The target was a putative transcription regulator with an HTH domain, from Oscillatoriophycideae.

Target sequence: MMSGLKTPSNYYLELVTSFPPRPITNEEELIANQNRINFILDKGLLNEDEKDYLRVFGMLVYEYEEKHKPMPKLEGVDLLKAVMEE

Starting antibody Fv, with heavy chain (HC) and light chain (LC) each numbered sequentially: VH: QVQLVQSGAEVKKPGASVKVSCKVSGYNIFALIVHWVRQAPGKGLEWMGGFIGVFDAAIYAQKFQGRVTMTEDTSTDTAYMELSSLRSEDTAVYYCATSDVFISGSVVLDPWGRGTLVTVSS VL: QSALTQPPSASGSPGQSVTISCTGTSSDVGGYSSFSWYQQHPGKAPKLMIYENSKRPSGVPDRFSGSKSGNTASLTVSGLQAEDEADYYCSSRGSSAVSAVFGTGTKVTVL

The predicted pose of the binder on its target:
């Protein structure tokens, strides 16, 4: 819905341009994102642009953490194979 | 340094509700998960759920879904846990504890509040 | 889903070492298997002693050490002292990145 969209502030665009949020795919990228997050948090009180910017990083970190929860070896396909081979 | 100050002890009758507060100071509650953990007398620690500041949303342990509500008031930096339809087995000490939303690896609860005793008796 | 089993009790004499195990099933360990340990004295809140399997927060003595092998985490208390008499709980992440599961607890007695 067009009425729900607003032009980003110049400050928000500066935050994004300085360090664009991107999917996290490895530990080195996670650490770089955490350093950026801490830089923003260390300023103290957060304005709404900083909160919105950090919310995007919250989603990226959460996604990365969820992907690094491995399935047990015998769940899913491996478990089915073990049962069938008896 | 993060400090957590919880509301005082409560005595409730079965069927009532209780709302426990946890005031956070020394860190931005937006960057925290405020967890609620209870401990019945002589029993172990039981995770109930957590409120995720950046997402303004809670995740509840399945056992408590439908009976628990976790909220935050950012104007007072205070987290709340409300448990409804109380039973005698809900008698416990209720702790708040925090973890950092942005630190990966595991849920690490540090610090903890001192706990709030809720007694449910007829 | 997740269950972490600990022995109900453990004991040692002053100056000895005590090791507490914490074992999860393969479905509740998670790939990270990052374990924490909490100490709780009677009437007090739990206190974080070990995180990320083996790291100590500031102020926790180095006689507390943690390790992990497979689905089993271990807490070792060396140079046992009277104040170490407490309940000890392991913890790991639960079904999501923000949920926690606690072990059944171990009462450590100093003889």
């Amino acid at each position: 819905m067009m009425s729900g969209l607003k032009t980003p502030s110049n400050y928000y665009l500066e935050l994004v341009t300085s360090f664009p949020p991107r999917p996290i795919t490895n530990e080195e990228e996670l650490i770089a994102n955490q350093n950026r997050i801490n830089f923003i948090l260390d300023k103290g009180l957060l304005n709404e642009d900083e909160k919105d910017y950090l919310r995007v990083f919250g989603m990226l970190v959460y996604e990365y953490e969820e992907k690094h929860k491995p399935m047990p070896k015998l769940e899913g396909v491996d478990l089915l194979k073990a049962v069938m081979e008896e | 340094q993060v400090q957590l100050v919880q509301s005082g002890a409560e005595v409730k009758k079965p069927g009532a509700s209780v709302k426990v507060s946890c005031k956070v100071s020394g860190y931005n509650i937006f960057a925290l998960i405020v967890h609620w953990v209870r401990q019945a007398p002589g029993k172990g620690l039981e995770w109930m759920g957590g409120f995720i500041g950046v997402f303004d949303a809670a995740i509840y342990a399945q056992k408590f879904q439908g009976r628990v509500t976790m909220t935050e008031d950012t104007s007072t930096d205070t987290a709340y846990m409300e448990l409804s339809s109380l039973r005698s087995e809900d008698t416990a000490v209720y702790y708040c504890a925090t973890s950092d939303v942005f630190i990966s690896g595991s849920v690490v609860l540090d610090p903890w509040g001192r706990g709030t005793l809720v007694t449910v008796s007829s | 889903q997740s269950a972490l089993t600990q022995p109900p009790s453990a004991s040692g004499s002053p100056g000895q070492s005590v090791t507490i195990s914490c074992t999860g099933t393969s479905s509740d360990v998670g790939g990270y298997s990052s374990f924490s340990w909490y100490q709780q004295h009677p009437g007090k809140a739990p206190k974080l002693m070990i995180y990320e399997n083996s790291k100590r927060p500031s102020g926790v003595p180095d006689r507390f050490s943690g390790s992990k092998s497979g689905n089993t985490a271990s807490l070792t208390v060396s140079g046992l002292q009277a104040e170490d008499e407490a309940d000890y709980y392991c913890s790991s992440r639960g079904s999501s990145a923000v949920s926690a599961v606690f072990g059944t607890g171990t009462k450590v007695t100093v003889l």

All structures and binding outcomes here are predictions from modelled interfaces, not measurements.

The first variant, LC S27Y, was predicted to be neutral. The CDR-L1 serine had only grazed target P72, whereas the tyrosine lay against target K81 and hydrogen-bonded to E85. The pose also shifted, and the new contacts brought no net gain, so the starting design stayed in place.

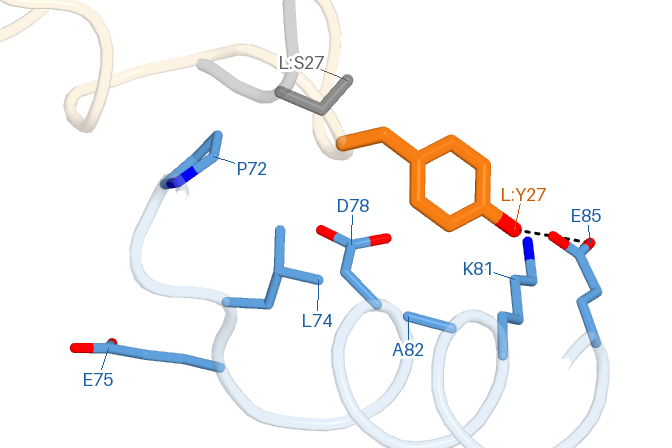
LC S27Y near target P72, K81 and E85, with the old side chain in gray, the new one in orange and target residues in blue. In every panel, a dashed line is a polar contact in that particular model; some don't hold up in repeat predictions, and the text doesn't count them.

HC F55Y with LC Y32E weakened the modelled interaction. In CDR-H2, HC F55 had rested on target G58 and M59, while LC Y32 had only brushed target K69 and P70. The variant could not be docked with confidence. A hydroxyl may suit that nonpolar patch poorly, but the new LC charge could also have been responsible.

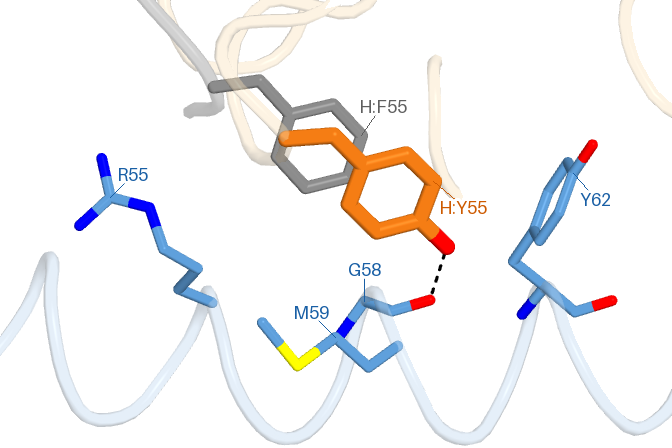
HC F55Y beside target G58, M59 and Y62.

Computed binding went up with HC V101F and G105N, both in CDR-H3. HC V101 had hardly reached target V61, but as the pose shifted, the phenylalanine settled on target G58 and Y62. Glycine leaves room on a helix surface that a flat ring can fill. HC position 105 lost its backbone hydrogen bond to target E65 and made no lasting contact. The ring was the likelier contributor, though neither substitution was tested alone here. This became the best design so far.

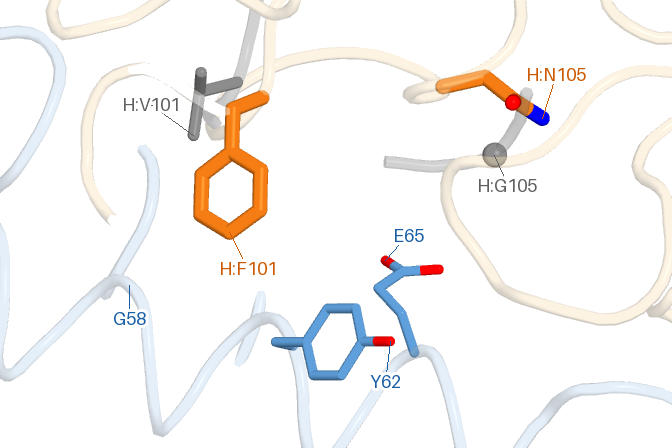
HC V101F and G105N with target G58, Y62 and E65.

The combination of HC F102V and LC S33V was predicted to destabilize the complex greatly. HC F102 had packed against target I37 and G58, with a backbone hydrogen bond to Q34; LC S33 had scarcely met target P70. No reliable pose emerged. Valine probably could not fill the ring's space between the target helices, although the LC change may have contributed.

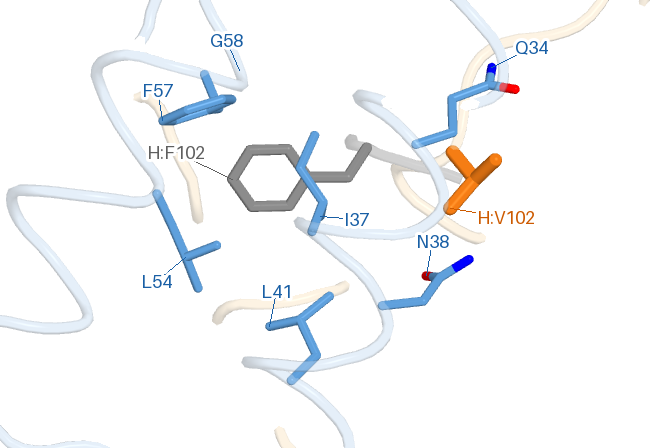
HC F102V among target Q34, I37, L54 and G58.

HC V54W alone was far inferior by the score. The CDR-H2 valine had sat against target R55 and hydrogen-bonded to it through the backbone. With tryptophan, the model found no convincing arrangement, suggesting that this close approach left no room for an indole.

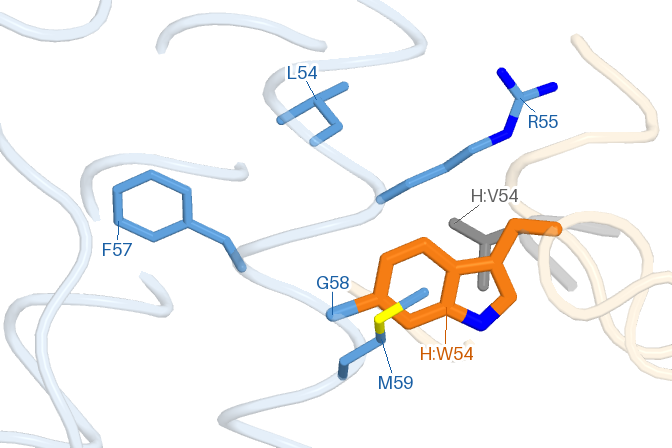
HC V54W next to target L54, R55 and G58.

With LC S34L, the modelled interaction got much stronger. The serine had made no persistent contact, but leucine packed along target P70, M71 and P72, a nonpolar loop segment well matched to an aliphatic side chain. The pose shifted, giving HC I103 backbone hydrogen bonds to target Q34 and K73, and HC N105 a hydrogen bond to the target M71 backbone. One LC substitution thus appeared to reseat CDR-H3 as well, and it was carried forward.

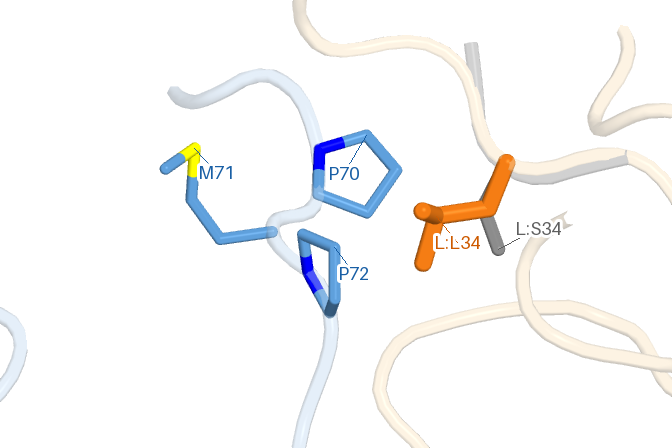
LC S34L at target P70, M71 and P72, with the old binder overlaid on the new pose.

HC N105L plus LC A100V was predicted to be strongly deleterious. HC N105 had bonded to the target M71 backbone and leaned on K73. Leucine, whose side chain cannot hydrogen-bond, lay against target E65 instead. The pose moved, and HC I103 lost its contacts with target Q34, N38 and K73. LC position 100 had no regular contact either way, pointing to the lost amide as the likelier cause.

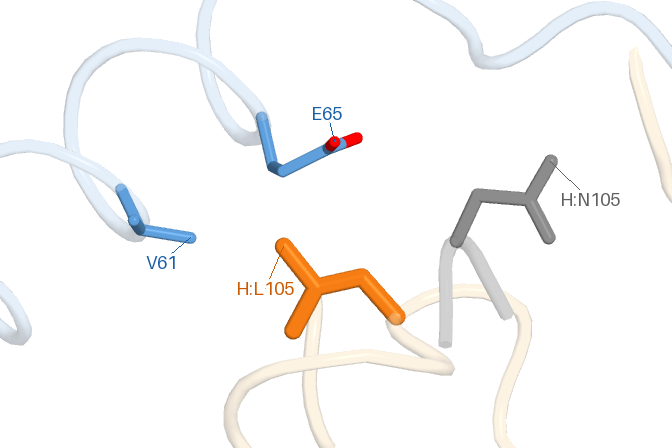
HC N105L near target V61 and E65, with the old binder superimposed on the new pose.

Pairing HC I59Q with LC Y32T left computed binding about level. The glutamine formed a hydrogen bond to target Y62, which isoleucine had only skimmed, and the threonine lightly touched target P70 where tyrosine had made no steady contact. The new bond may merely have replaced one to water. Neither substitution was kept.

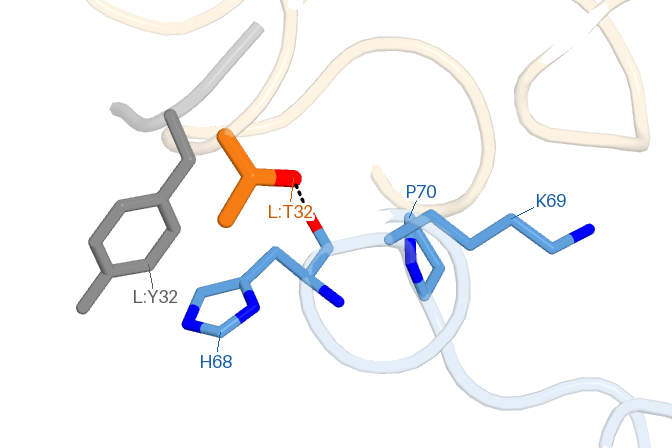
LC Y32T near target K69 and P70, with the old binder overlaid on the new pose.

Computed binding went down sharply for HC F30S with LC R56K. In CDR-H1, HC F30 had nestled among target L46, K51, L54 and R55, where leucines and the aliphatic stems of basic residues offer a nonpolar surface. The variant had no dependable pose. Because LC R56 had lacked stable target contacts, losing the ring was the more plausible explanation.

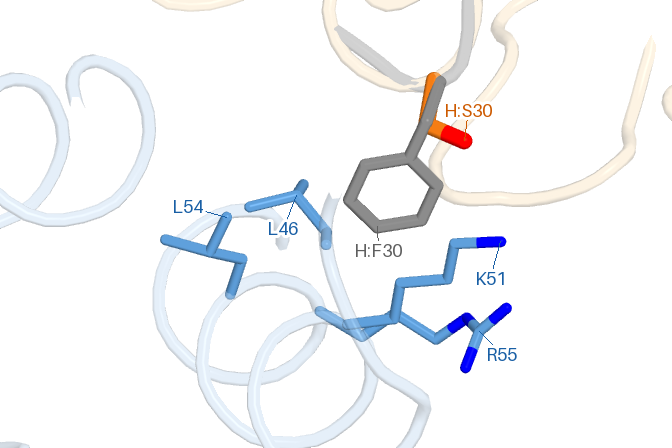
HC F30S with target L46, K51, L54 and R55, the variant placed on the earlier design's pose.

HC N28L together with HC I103L was predicted to be beneficial. HC L28 packed against target G44 and L46, which asparagine had barely reached, extending the nonpolar contact beside HC F30. HC L103 kept the packing on target Q34 and N38 and the backbone bond to K73, but lost the one to Q34. LC K55 also gained a salt bridge to target E75. The credit could not be divided, and both substitutions joined the best design so far.

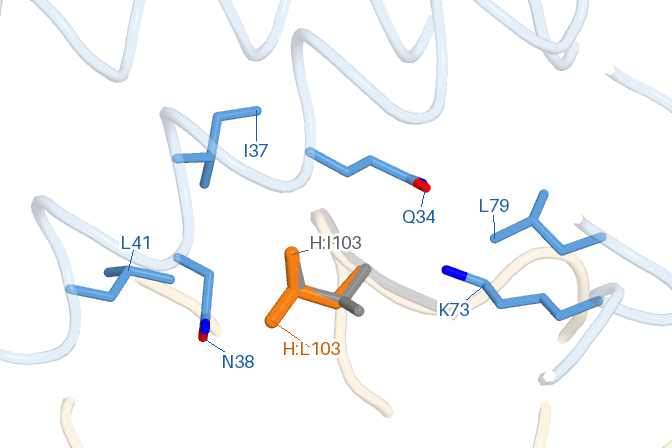
HC I103L beside target Q34, N38 and K73.

HC A57S with LC S96R was predicted to leave stability essentially unchanged. HC position 57 made no consistent contact before or after. In CDR-L3, arginine turned the serine's glancing contacts into a hydrogen bond with target Y62 and a salt bridge with E66. However, the bridge from LC K55 to target E75 disappeared.

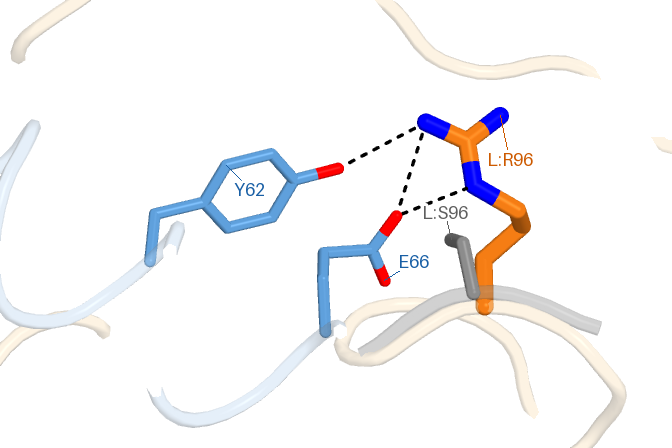
LC S96R with target Y62 and E66.

On its own, LC S96R was also neutral by the score. It made the same two bonds, and LC A97 gained packing on target Y62, while LC R93 lost its contact with target P70. The cost of desolvating the charges and ordering a flexible arginine may have offset the gains.

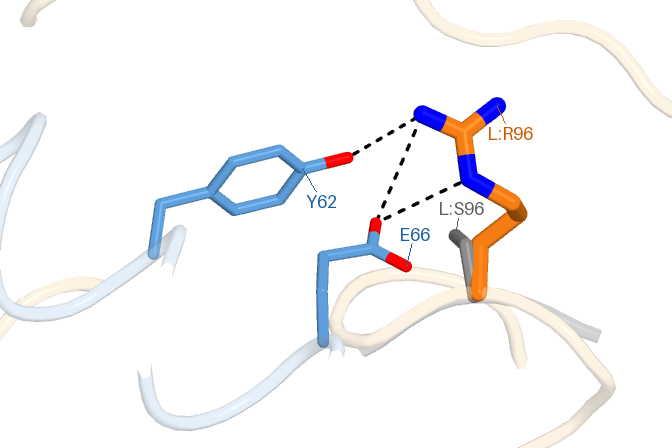
LC S96R facing target Y62 and E66.

Combining HC V108I with LC S96R made little difference to computed binding. The arginine again engaged target Y62 and E66, and neither residue at HC position 108 held a target contact. LC V29 picked up target H68, while LC R93 again let go of target P70. None of these arginine variants was retained.

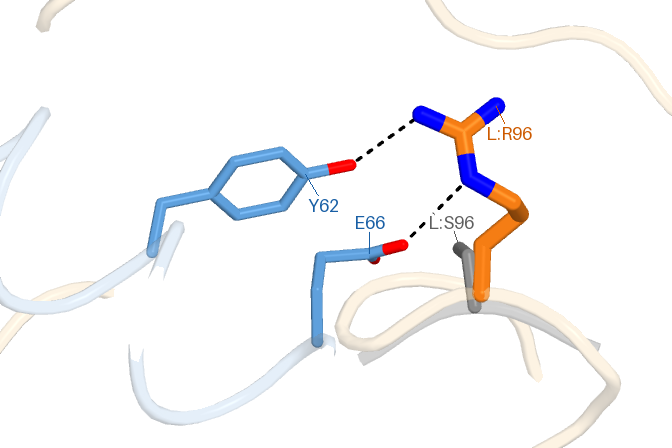
LC S96R alongside target Y62 and E66.

HC V54W with HC S104L made the modelled interaction far weaker, and no trustworthy pose was found. HC V54 had packed against target R55, whereas HC S104 had only fringed target Q34, E65 and K73. Tryptophan had already been damaging alone, so it could account for the result, leaving the leucine's effect unknown.

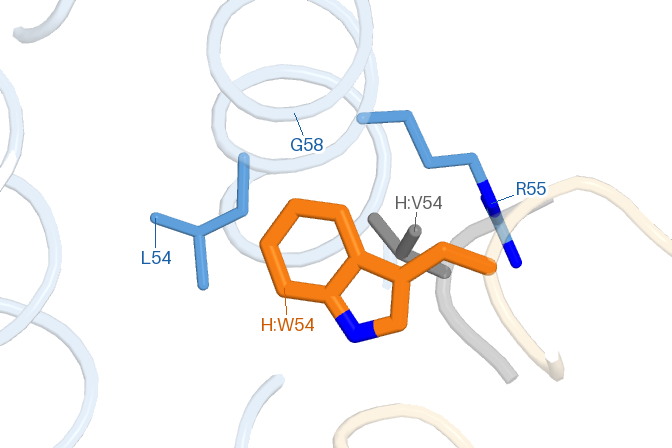
HC V54W near target L54, R55 and G58.

LC L34K was predicted to destabilize the complex. Lysine kept none of the leucine's packing on target P70, M71 and P72. The pose shifted, and HC L103 and N105 lost their hydrogen bonds to that target loop. New HC contacts with target Q34, L41 and R55 did not compensate. Taken with the original serine, this suggested that the site needed nonpolar character rather than length alone.

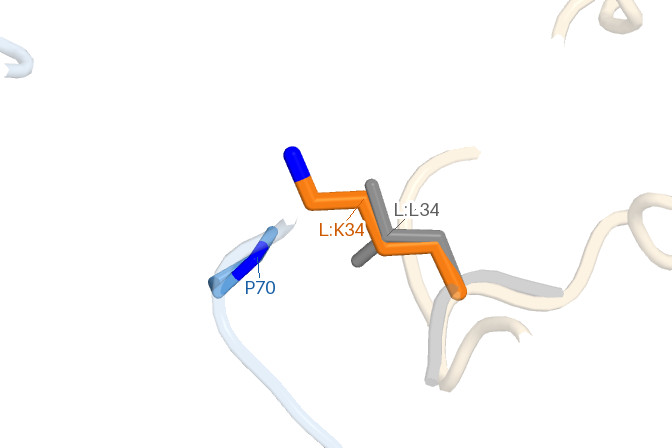
LC L34K near target P70, with the old binder superimposed on the new pose.

Reverting HC N105 to glycine, N105G, lowered computed binding. The hydrogen bond to the target M71 backbone and the packing on K73 gave way to a faint contact with target E65. Neighbouring HC L103 also lost target Q34, N38 and K73. As with the leucine variant, removing the amide seemed to loosen this part of CDR-H3, so an asparagine that initially made no steady contact had come to matter.

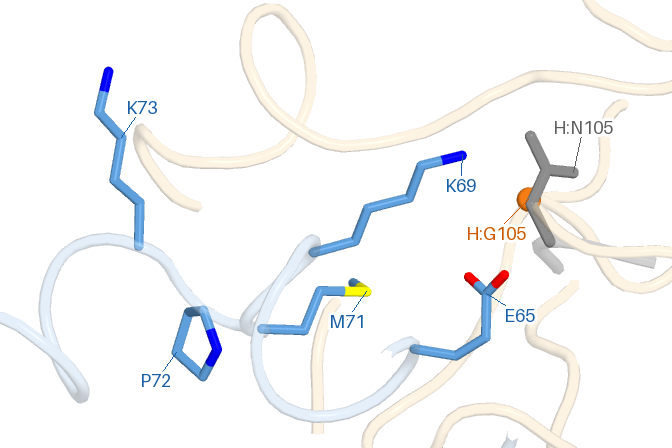
HC N105G with target E65, M71 and K73.

HC D100N with HC V108I was predicted to be neutral. Neither CDR-H3 position engaged the target steadily, before or after. The salt bridge from LC K55 to target E75 vanished without an evident penalty, suggesting that it contributed little.

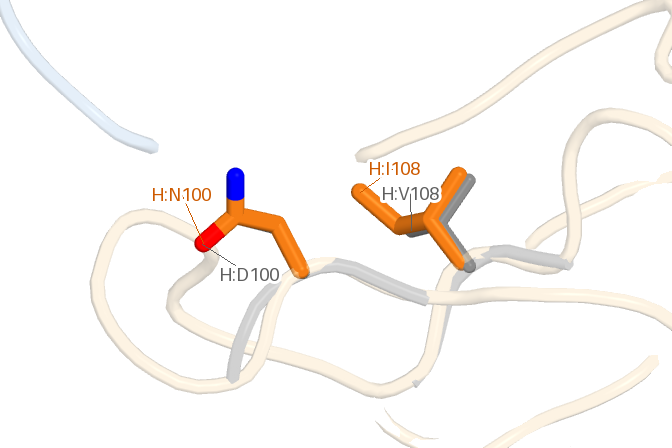
HC D100N and V108I, with no target residue close enough to be drawn.

HC A57S by itself left the modelled interaction much as it was. Like alanine, serine at this CDR-H2 position formed no lasting target contact, and it was not adopted.

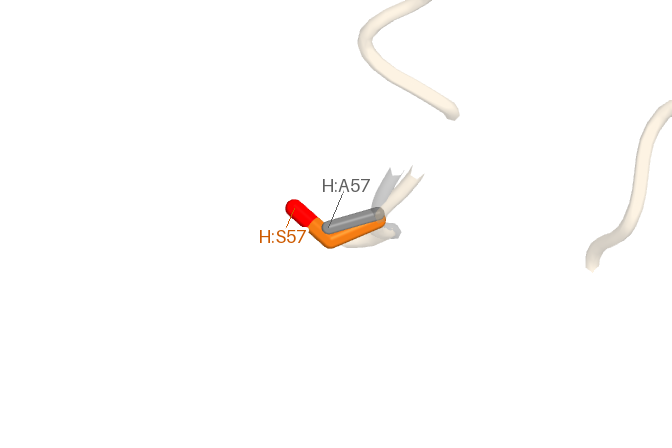
HC A57S, with no target residue near enough to be shown.

The best design overall carried HC N28L, V101F, I103L and G105N with LC S34L. It was far superior to the start by the score, and its interface was predicted with confidence.

Final sequence: VH: QVQLVQSGAEVKKPGASVKVSCKVSGYLIFALIVHWVRQAPGKGLEWMGGFIGVFDAAIYAQKFQGRVTMTEDTSTDTAYMELSSLRSEDTAVYYCATSDFFLSNSVVLDPWGRGTLVTVSS VL: QSALTQPPSASGSPGQSVTISCTGTSSDVGGYSLFSWYQQHPGKAPKLMIYENSKRPSGVPDRFSGSKSGNTASLTVSGLQAEDEADYYCSSRGSSAVSAVFGTGTKVTVL

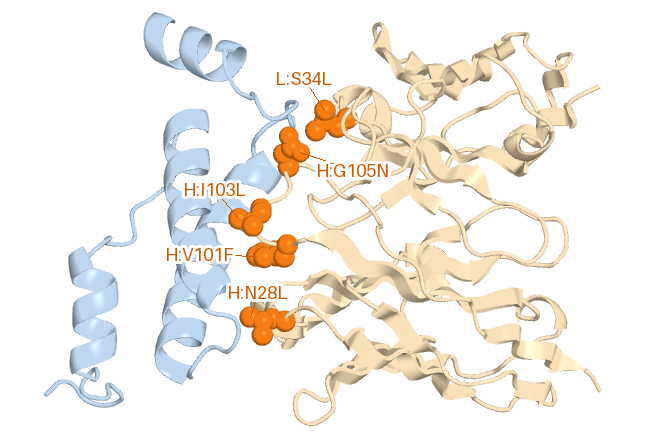
The final complex, with the target in pale blue, the binder in pale orange and side chains that differ from the start as orange spheres.

For this target, the predictions favored nonpolar packing across the helices and adjoining loops. Phenylalanines carried much of the modelled interface: HC F30 on target L46, K51, L54 and R55; HC F55 and F101 around target G58 and Y62; and HC F102 on target I37, L54 and G58. Leucines at HC 28 and 103 covered target G44 and L46, and Q34 and N38, respectively. The best-isolated preferences lay at the target loop from P70 to K73, where LC 34 favored leucine over serine or lysine and HC 105 favored an asparagine able to bond to the backbone.

The predictions argued against tryptophan in place of the compact HC V54 and, less directly, against shrinking HC F30 or F102 or adding a hydroxyl to HC F55. Extra polar bonds to target Y62, E66 or E85 brought no clear computed gain, and neither did conservative substitutions away from the interface.